User: What surface does this nanobody cover on its target, the archaeal nascent polypeptide-associated complex protein?
Target: MFPLSPRELRRQLRRLGISMNELSGVKSVVIDLGTEEIIITNPQVIVISGPGQQKIYQIVGTESKVPKEGVSEVKESITKVEFSEDDIKFVMEQGGVDRVTAIQALKEAGGDIAKALLIIEERKLGRS
Starting nanobody: EVQLVESGGGLVQAGGSLRLSCVASGIVIAGAILAWYRQPPGNERDWVATIAGKALMYADSVKGRFTVSRDNAKNTLYLQMNSLEPEDTATYYCWDVALDIWGQGTLVTVSS

The predicted pose of the binder on its target:
């Protein structure tokens, strides 16, 4: 077989049933993650297929991540419960835990210090 | 940005072995169509090997001596080169066939 230029290699791959086709006219690609979407505008999209193989889509472009309409960023902001550095310190000291654990317990407790401490105590006792 | 970075080149005696690596970033190499090319000093780039799905293809001059493979966990394409000959001396490049993106190359020198 003669040396294959890049163009000739692509031709040989097609003869083997392996195709690489650019999908023209793509305005956007949306990847739906449930609570948010990844949006790629004016992407380059290449579809790769071959014998015994599922299609593969190669996507190149600049992504934007946006909250989905109907999945409230306000709800996610509300579930990002506000608590101060003083609240975190108090839970760390009273619960005997590090900062990461205190923040997690406060998030689970909706910002309620007493509830956060109870969650920490239940985990220390080995109860689920 | 898609980037391919070759490594593992160097000086080796005839009959020796060397494994080249091509680390990809900005693309997942599982399912990508990837090729190795080499450019001998003063010459054009010559095709070496291609991995495309289950298909493994080799130039006649390296068949039986070279093996292309990939490690999806490390996002890395490999070229295992055995029974090296002075004629294998070249700069080796990896190439993403679909995206038309080349690495910068890694030099392999095989001494007699």
């Amino acid at each position: 077989m003669f040396p294959l230029s890049p163009r000739e290699l692509r031709r040989q791959l097609r003869r083997l049933g392996i195709s690489m086709n650019e999908l023209s006219g793509v305005k956007s690609v949306v990847i739906d993650l449930g609570t948010e979407e990844i949006i790629i505008t004016n992407p380059q999209v290449i579809v790769i297929s071959g014998p015994g193989q599922q299609k593969i889509y190669q996507i190149v472009g600049t992504e934007s991540k946006v909250p989905k309409e109907g999945v409230s960023e306000v709800k996610e902001s509300i579930t990002k419960v506000e608590f101060s550095e003083d609240d975190i310190k108090f839970v760390m000291e009273q619960g005997g835990v590090d900062r990461v654990t205190a923040i997690q317990a406060l998030k689970e407790a909706g910002g309620d210090i007493a509830k956060a401490l109870l969650i920490i105590e239940e985990r220390k006792l080995g109860r689920s | 940005e898609v980037q391919l970075v070759e490594s593992g080149g160097g000086l080796v005696q005839a009959g020796g072995s060397l494994r080249l690596s091509c680390v990809a970033s900005g693309i997942v190499i599982a399912g990508a169509i990837l090729a190795w090319y080499r450019q001998p000093p003063g010459n054009e780039r010559d095709w070496v090997a291609t991995i495309a799905g289950k298909a493994l293809m080799y130039a006649d001059s390296v068949k039986g001596r070279f093996t292309v493979s990939r490690d999806n966990a490390k996002n890395t394409l490999y070229l295992q080169m055995n029974s090296l000959e002075p004629e294998d001396t070249a700069t080796y490049y990896c190439w993403d066939v679909a995206l038309d993106i080349w690495g910068q190359g890694t030099l392999v020198t095989v001494s007699s």

Advisor: It covers a largely hydrophobic patch running from the target's N-terminal helical region (P6, L9, R10) onto its strands (M20, I48, Q58, V60). Numbering is sequential along each chain, without an antibody scheme. All structures and binding effects here are computed predictions, not laboratory measurements.

User: What does W95F do in the nanobody's CDR3?

Advisor: W95 rests against target P6, L9 and R10. The edit is predicted to boost binding greatly, making this design the current lead. F95 keeps only P6, while binder D100 gains a salt bridge to R10, perhaps because the smaller ring leaves room.

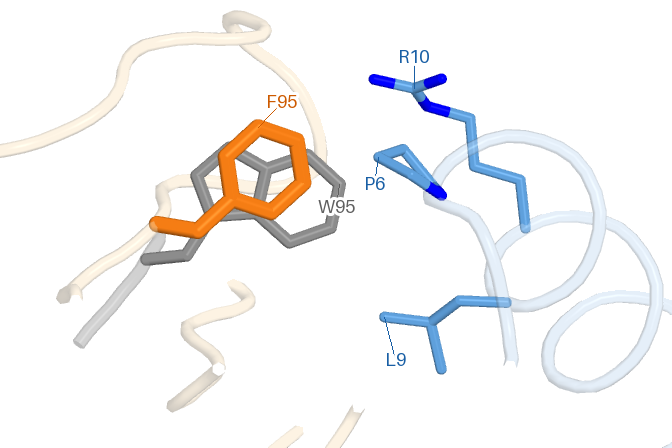
W95F is shown with target P6, L9 and R10, with the old side chain gray, the new one orange and target residues blue. These views use one predicted model apiece and draw its polar contacts as dashes; the discussion ignores those that don't recur across predictions.

User: What about V28N+G31N+A32V in CDR1?

Advisor: The original residues only graze target I48, I56 and Q58. The predicted effect is strongly negative. N28 finds no stable partner, N31 meets target I56 and V32 meets Q58, but their contributions cannot be separated here.

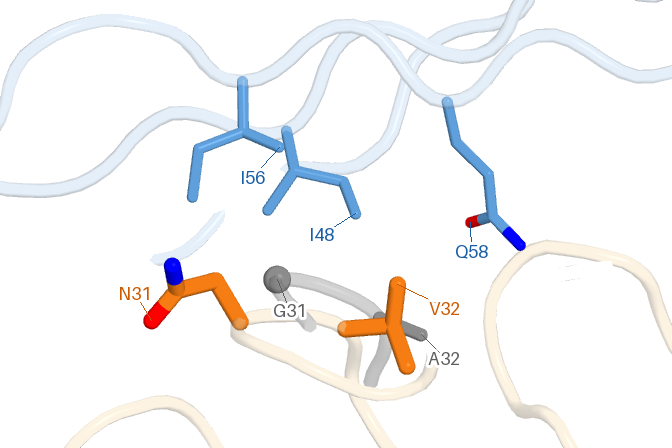
G31N+A32V is shown with target I48, I56 and Q58.

User: And G31N alone?

Advisor: G31 brushes target I48 and I56. Replacing it is expected to hurt badly. N31 lies against I56, while binder V97 loses its packing on target R10. The loop may need glycine's flexibility, or a polar amide may suit this greasy spot poorly.

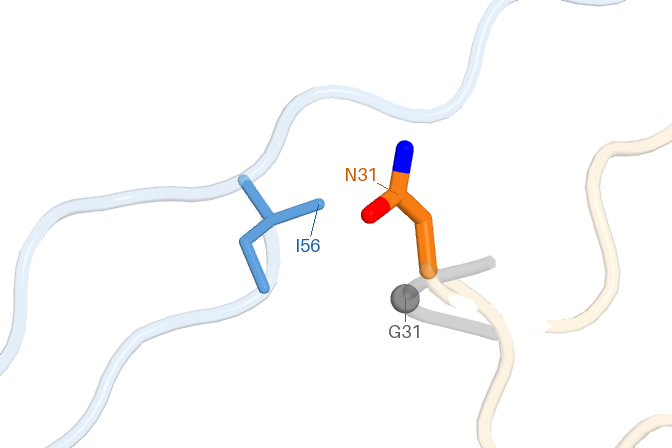
G31N is shown with target I56.

User: How does I33G fare?

Advisor: I33, in CDR1, packs against target M20 and I48. This edit is predicted to diminish binding sharply. Glycine hardly reaches either, probably leaving a hydrophobic gap that new contacts elsewhere cannot offset.

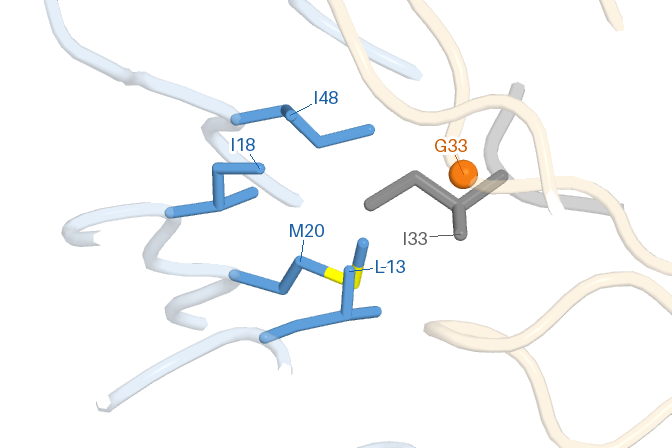
I33G is shown with target L13, I18, M20 and I48.

User: What happens with V97S in CDR3?

Advisor: V97 contacts target L9, R10 and M20, and its backbone hydrogen-bonds to R10. Serine is predicted to be very damaging. The hydrogen bond and M20 contact survive, but packing on L9 and R10 disappears, along with binder D100's salt bridge. Valine's nonpolar bulk may hold this region together.

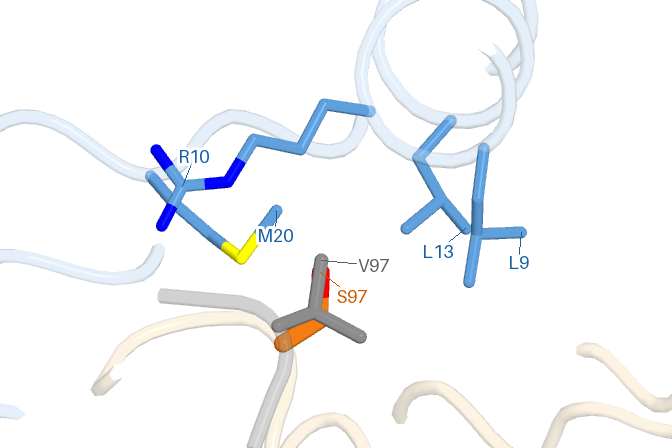
V97S is shown with target L9, R10, L13 and M20.

User: What about L99R, in the same loop?

Advisor: L99 sits on target I46 and V60. The edit is predicted to be harmful. Arginine hydrogen-bonds to target Q44 and Q58 instead, apparently a poor trade for hydrophobic packing.

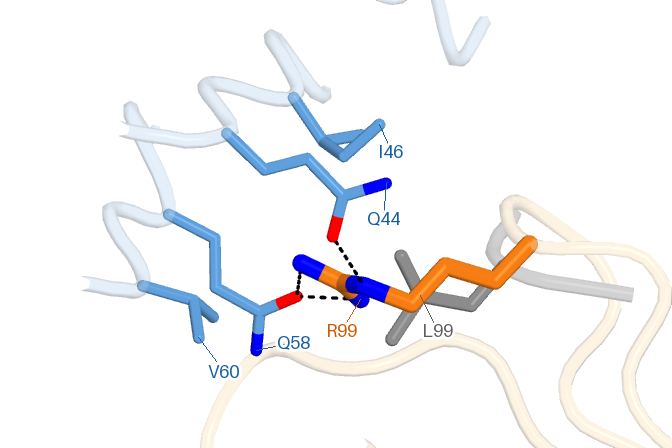
L99R is shown with target Q44, I46, Q58 and V60.

User: And I27R in CDR1?

Advisor: I27 lightly touches target Q58 and V60. Here the predicted effect is heavily negative. R27 hydrogen-bonds to Q58, but binder V2 loses contact with V60. A long, charged side chain may unsettle this nonpolar edge.

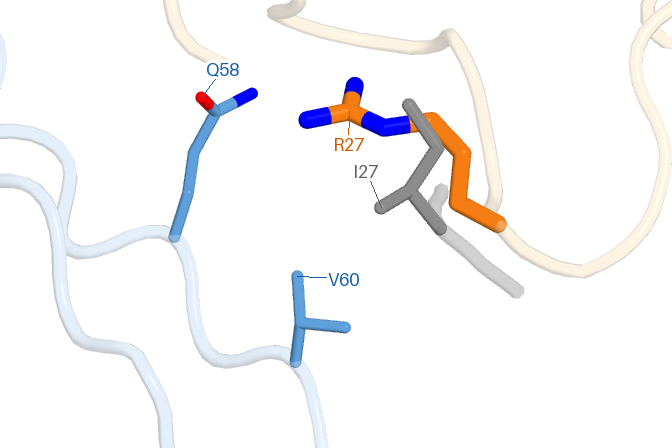
I27R is shown with target Q58 and V60.

User: What does L99F do?

Advisor: It replaces the leucine on target I46 and V60. This is expected to help, and the design becomes the current lead. F99 spreads across target Q44, I46, Q58, I59 and V60, while binder I27 settles onto Q58 and V60. A broad ring seems to suit the strands' surface.

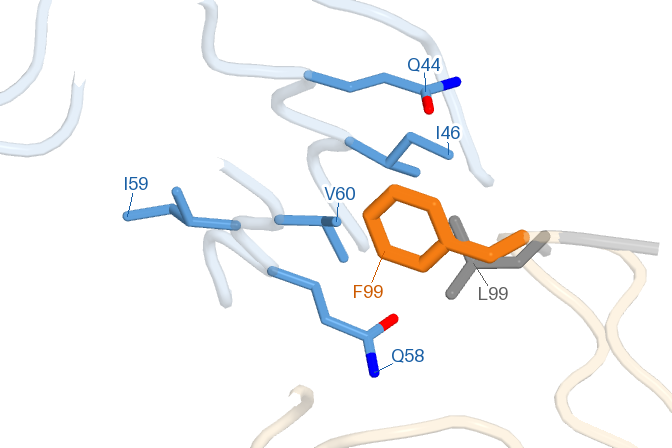
L99F is shown with target Q44, I46, Q58, I59 and V60.

User: How about I33M+K54I+D100M, spanning the CDRs?

Advisor: I33 contacts target L13, M20 and I48, K54 skims target Q53, and D100 pairs with R10. The combination is predicted to be highly damaging. M33 adds target I18, I54 remains peripheral, and M100 scarcely touches P6 and R10. The lost salt bridge is a plausible cause, though no edit is isolated.

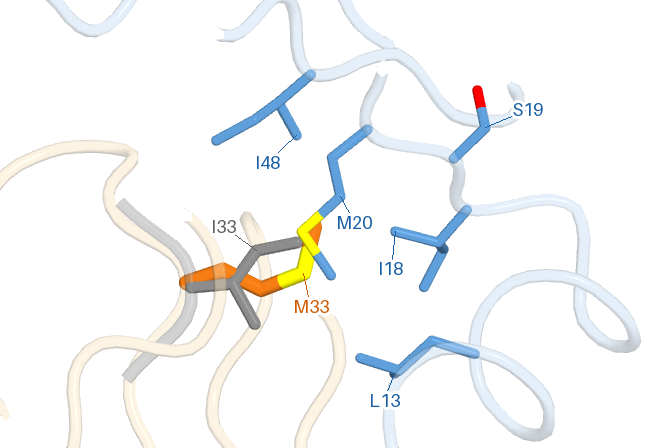
I33M is shown with target L13, I18, S19, M20 and I48.

User: And G53I+A55L+F95Q?

Advisor: In CDR2, G53 grazes target Q53 and A55 has no lasting contact; F95 rests on target P6. The set is predicted to be advantageous and carries forward as the current lead. Binder I53 reaches target I18, I48 and Q53, L55 covers I18, and Q95 only brushes P6. Added hydrophobic coverage may explain it, but credit belongs to the group.

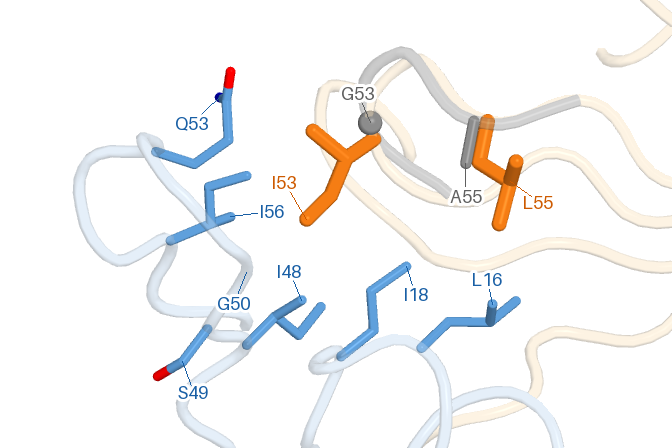
G53I+A55L is shown with target L16, I18, I48, S49, G50, Q53 and I56.

User: What does A32I do in CDR1?

Advisor: A32 makes glancing contact with target I48 and Q58. Isoleucine is predicted to diminish binding. It packs against both, but binder I27 leaves target V60 and V28 loses its backbone hydrogen bond to Q58, suggesting that the bulk displaces the loop.

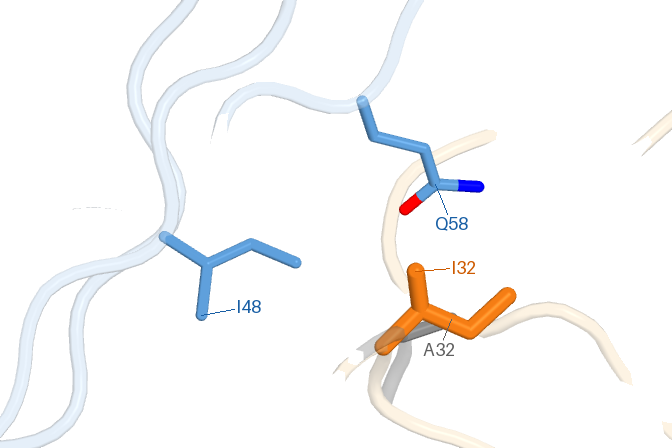
A32I is shown with target I48 and Q58.

User: What about D96I in CDR3?

Advisor: D96 hydrogen-bonds to target Q58. The swap is expected to hurt. I96 has no persistent contact, binder I27 slips off Q58, and F99 leaves target I59. The hydrogen bond may position these neighbors.

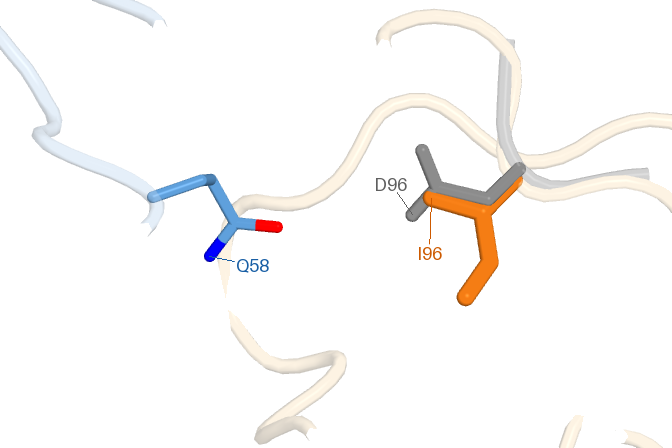
D96I is shown with target Q58.

User: And D96F?

Advisor: This replaces the same partner of target Q58, and the predicted effect is negative. F96 does pack on Q58, but binder I27 and V28 lose their hold on it. Both substitutions suggest that nonpolar bulk cannot replace aspartate's hydrogen bond.

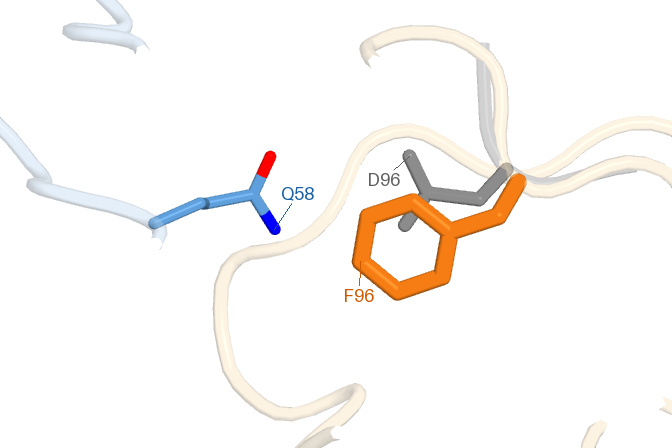
D96F is shown with target Q58.

User: How does A32G fare?

Advisor: A32 only skirts target I48 and Q58. Glycine is predicted to be tolerated, with essentially no change, so the current lead keeps alanine. G32 skirts the same residues, implying that the methyl group contributes little.

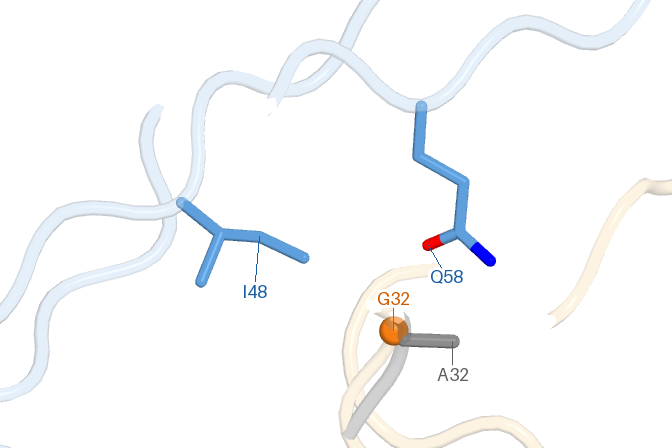
A32G is shown with target I48 and Q58.

User: What about I33V+I53K+F99H?

Advisor: I33 contacts target M20 and I48; binder I53 covers target I18, I48 and Q53; F99 spans Q44, I46, Q58, I59 and V60. Together the edits are predicted to be very harmful. V33 loses I48, K53 trades I18 and I48 for I56, and H99 loses I59 and V60. Reduced hydrophobic coverage probably matters, though no single edit can be blamed.

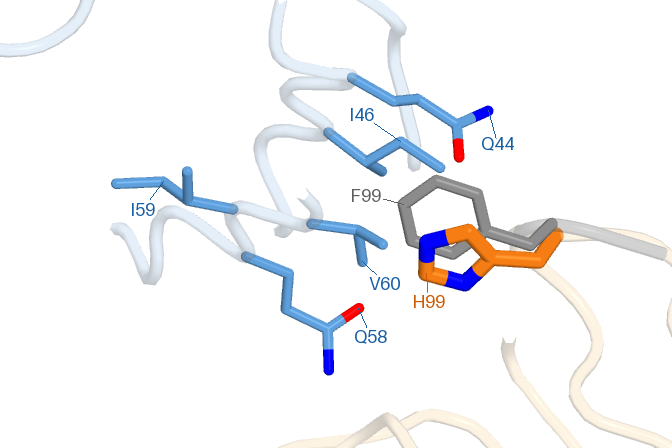
F99H is shown with target Q44, I46, Q58, I59 and V60.

User: And F99V?

Advisor: F99 lies across target Q44, I46, Q58, I59 and V60. Valine is predicted to diminish binding. It retains only V60, and binder V28 loses its hydrogen bond to Q58. Hydrophobicity without reach seems insufficient.

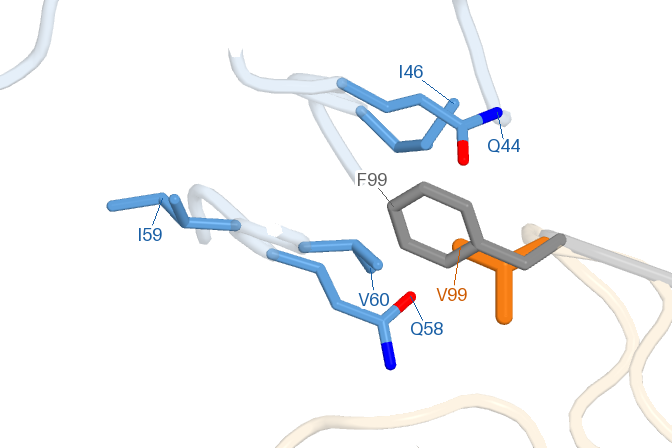
F99V is shown with target Q44, I46, Q58, I59 and V60.

User: Which design comes out best overall?

Advisor: The one carrying G53I+A55L+W95Q+L99F, with position 95 changed by way of phenylalanine. Its modelled interface is confident, and it is predicted to bind far better than the start.
Final nanobody: EVQLVESGGGLVQAGGSLRLSCVASGIVIAGAILAWYRQPPGNERDWVATIAIKLLMYADSVKGRFTVSRDNAKNTLYLQMNSLEPEDTATYYCQDVAFDIWGQGTLVTVSS

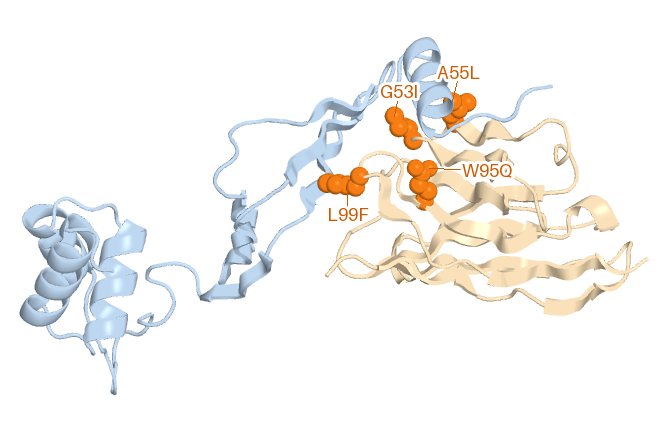
The whole final complex is shown with the target pale blue, the binder pale orange and side chains that differ from the start as orange spheres.

User: So what does this target want from a binder?

Advisor: The predictions favor broad hydrophobic coverage with well-placed hydrogen bonds. On the binder, that means an aromatic ring at 99 over target I46 and V60, isoleucine at 33 against M20 and I48, valine at 97 by R10 and M20, and nonpolar I27 beside V60. Hydrophobic residues at 53 and 55 over target I18 also look favorable, though they appear only in combination.

Binder D96 and the backbone of V28 hydrogen-bond to target Q58, and V97's backbone to R10. D100 may be worth keeping, although its salt bridge is not a steady contact in the final design. The predictions also prefer glycine at 31, a small residue at 32 and something smaller than tryptophan at 95. They disfavor arginine at 27 or 99, nonpolar replacements at 96, and shrinking the side chains at 33, 97 or 99.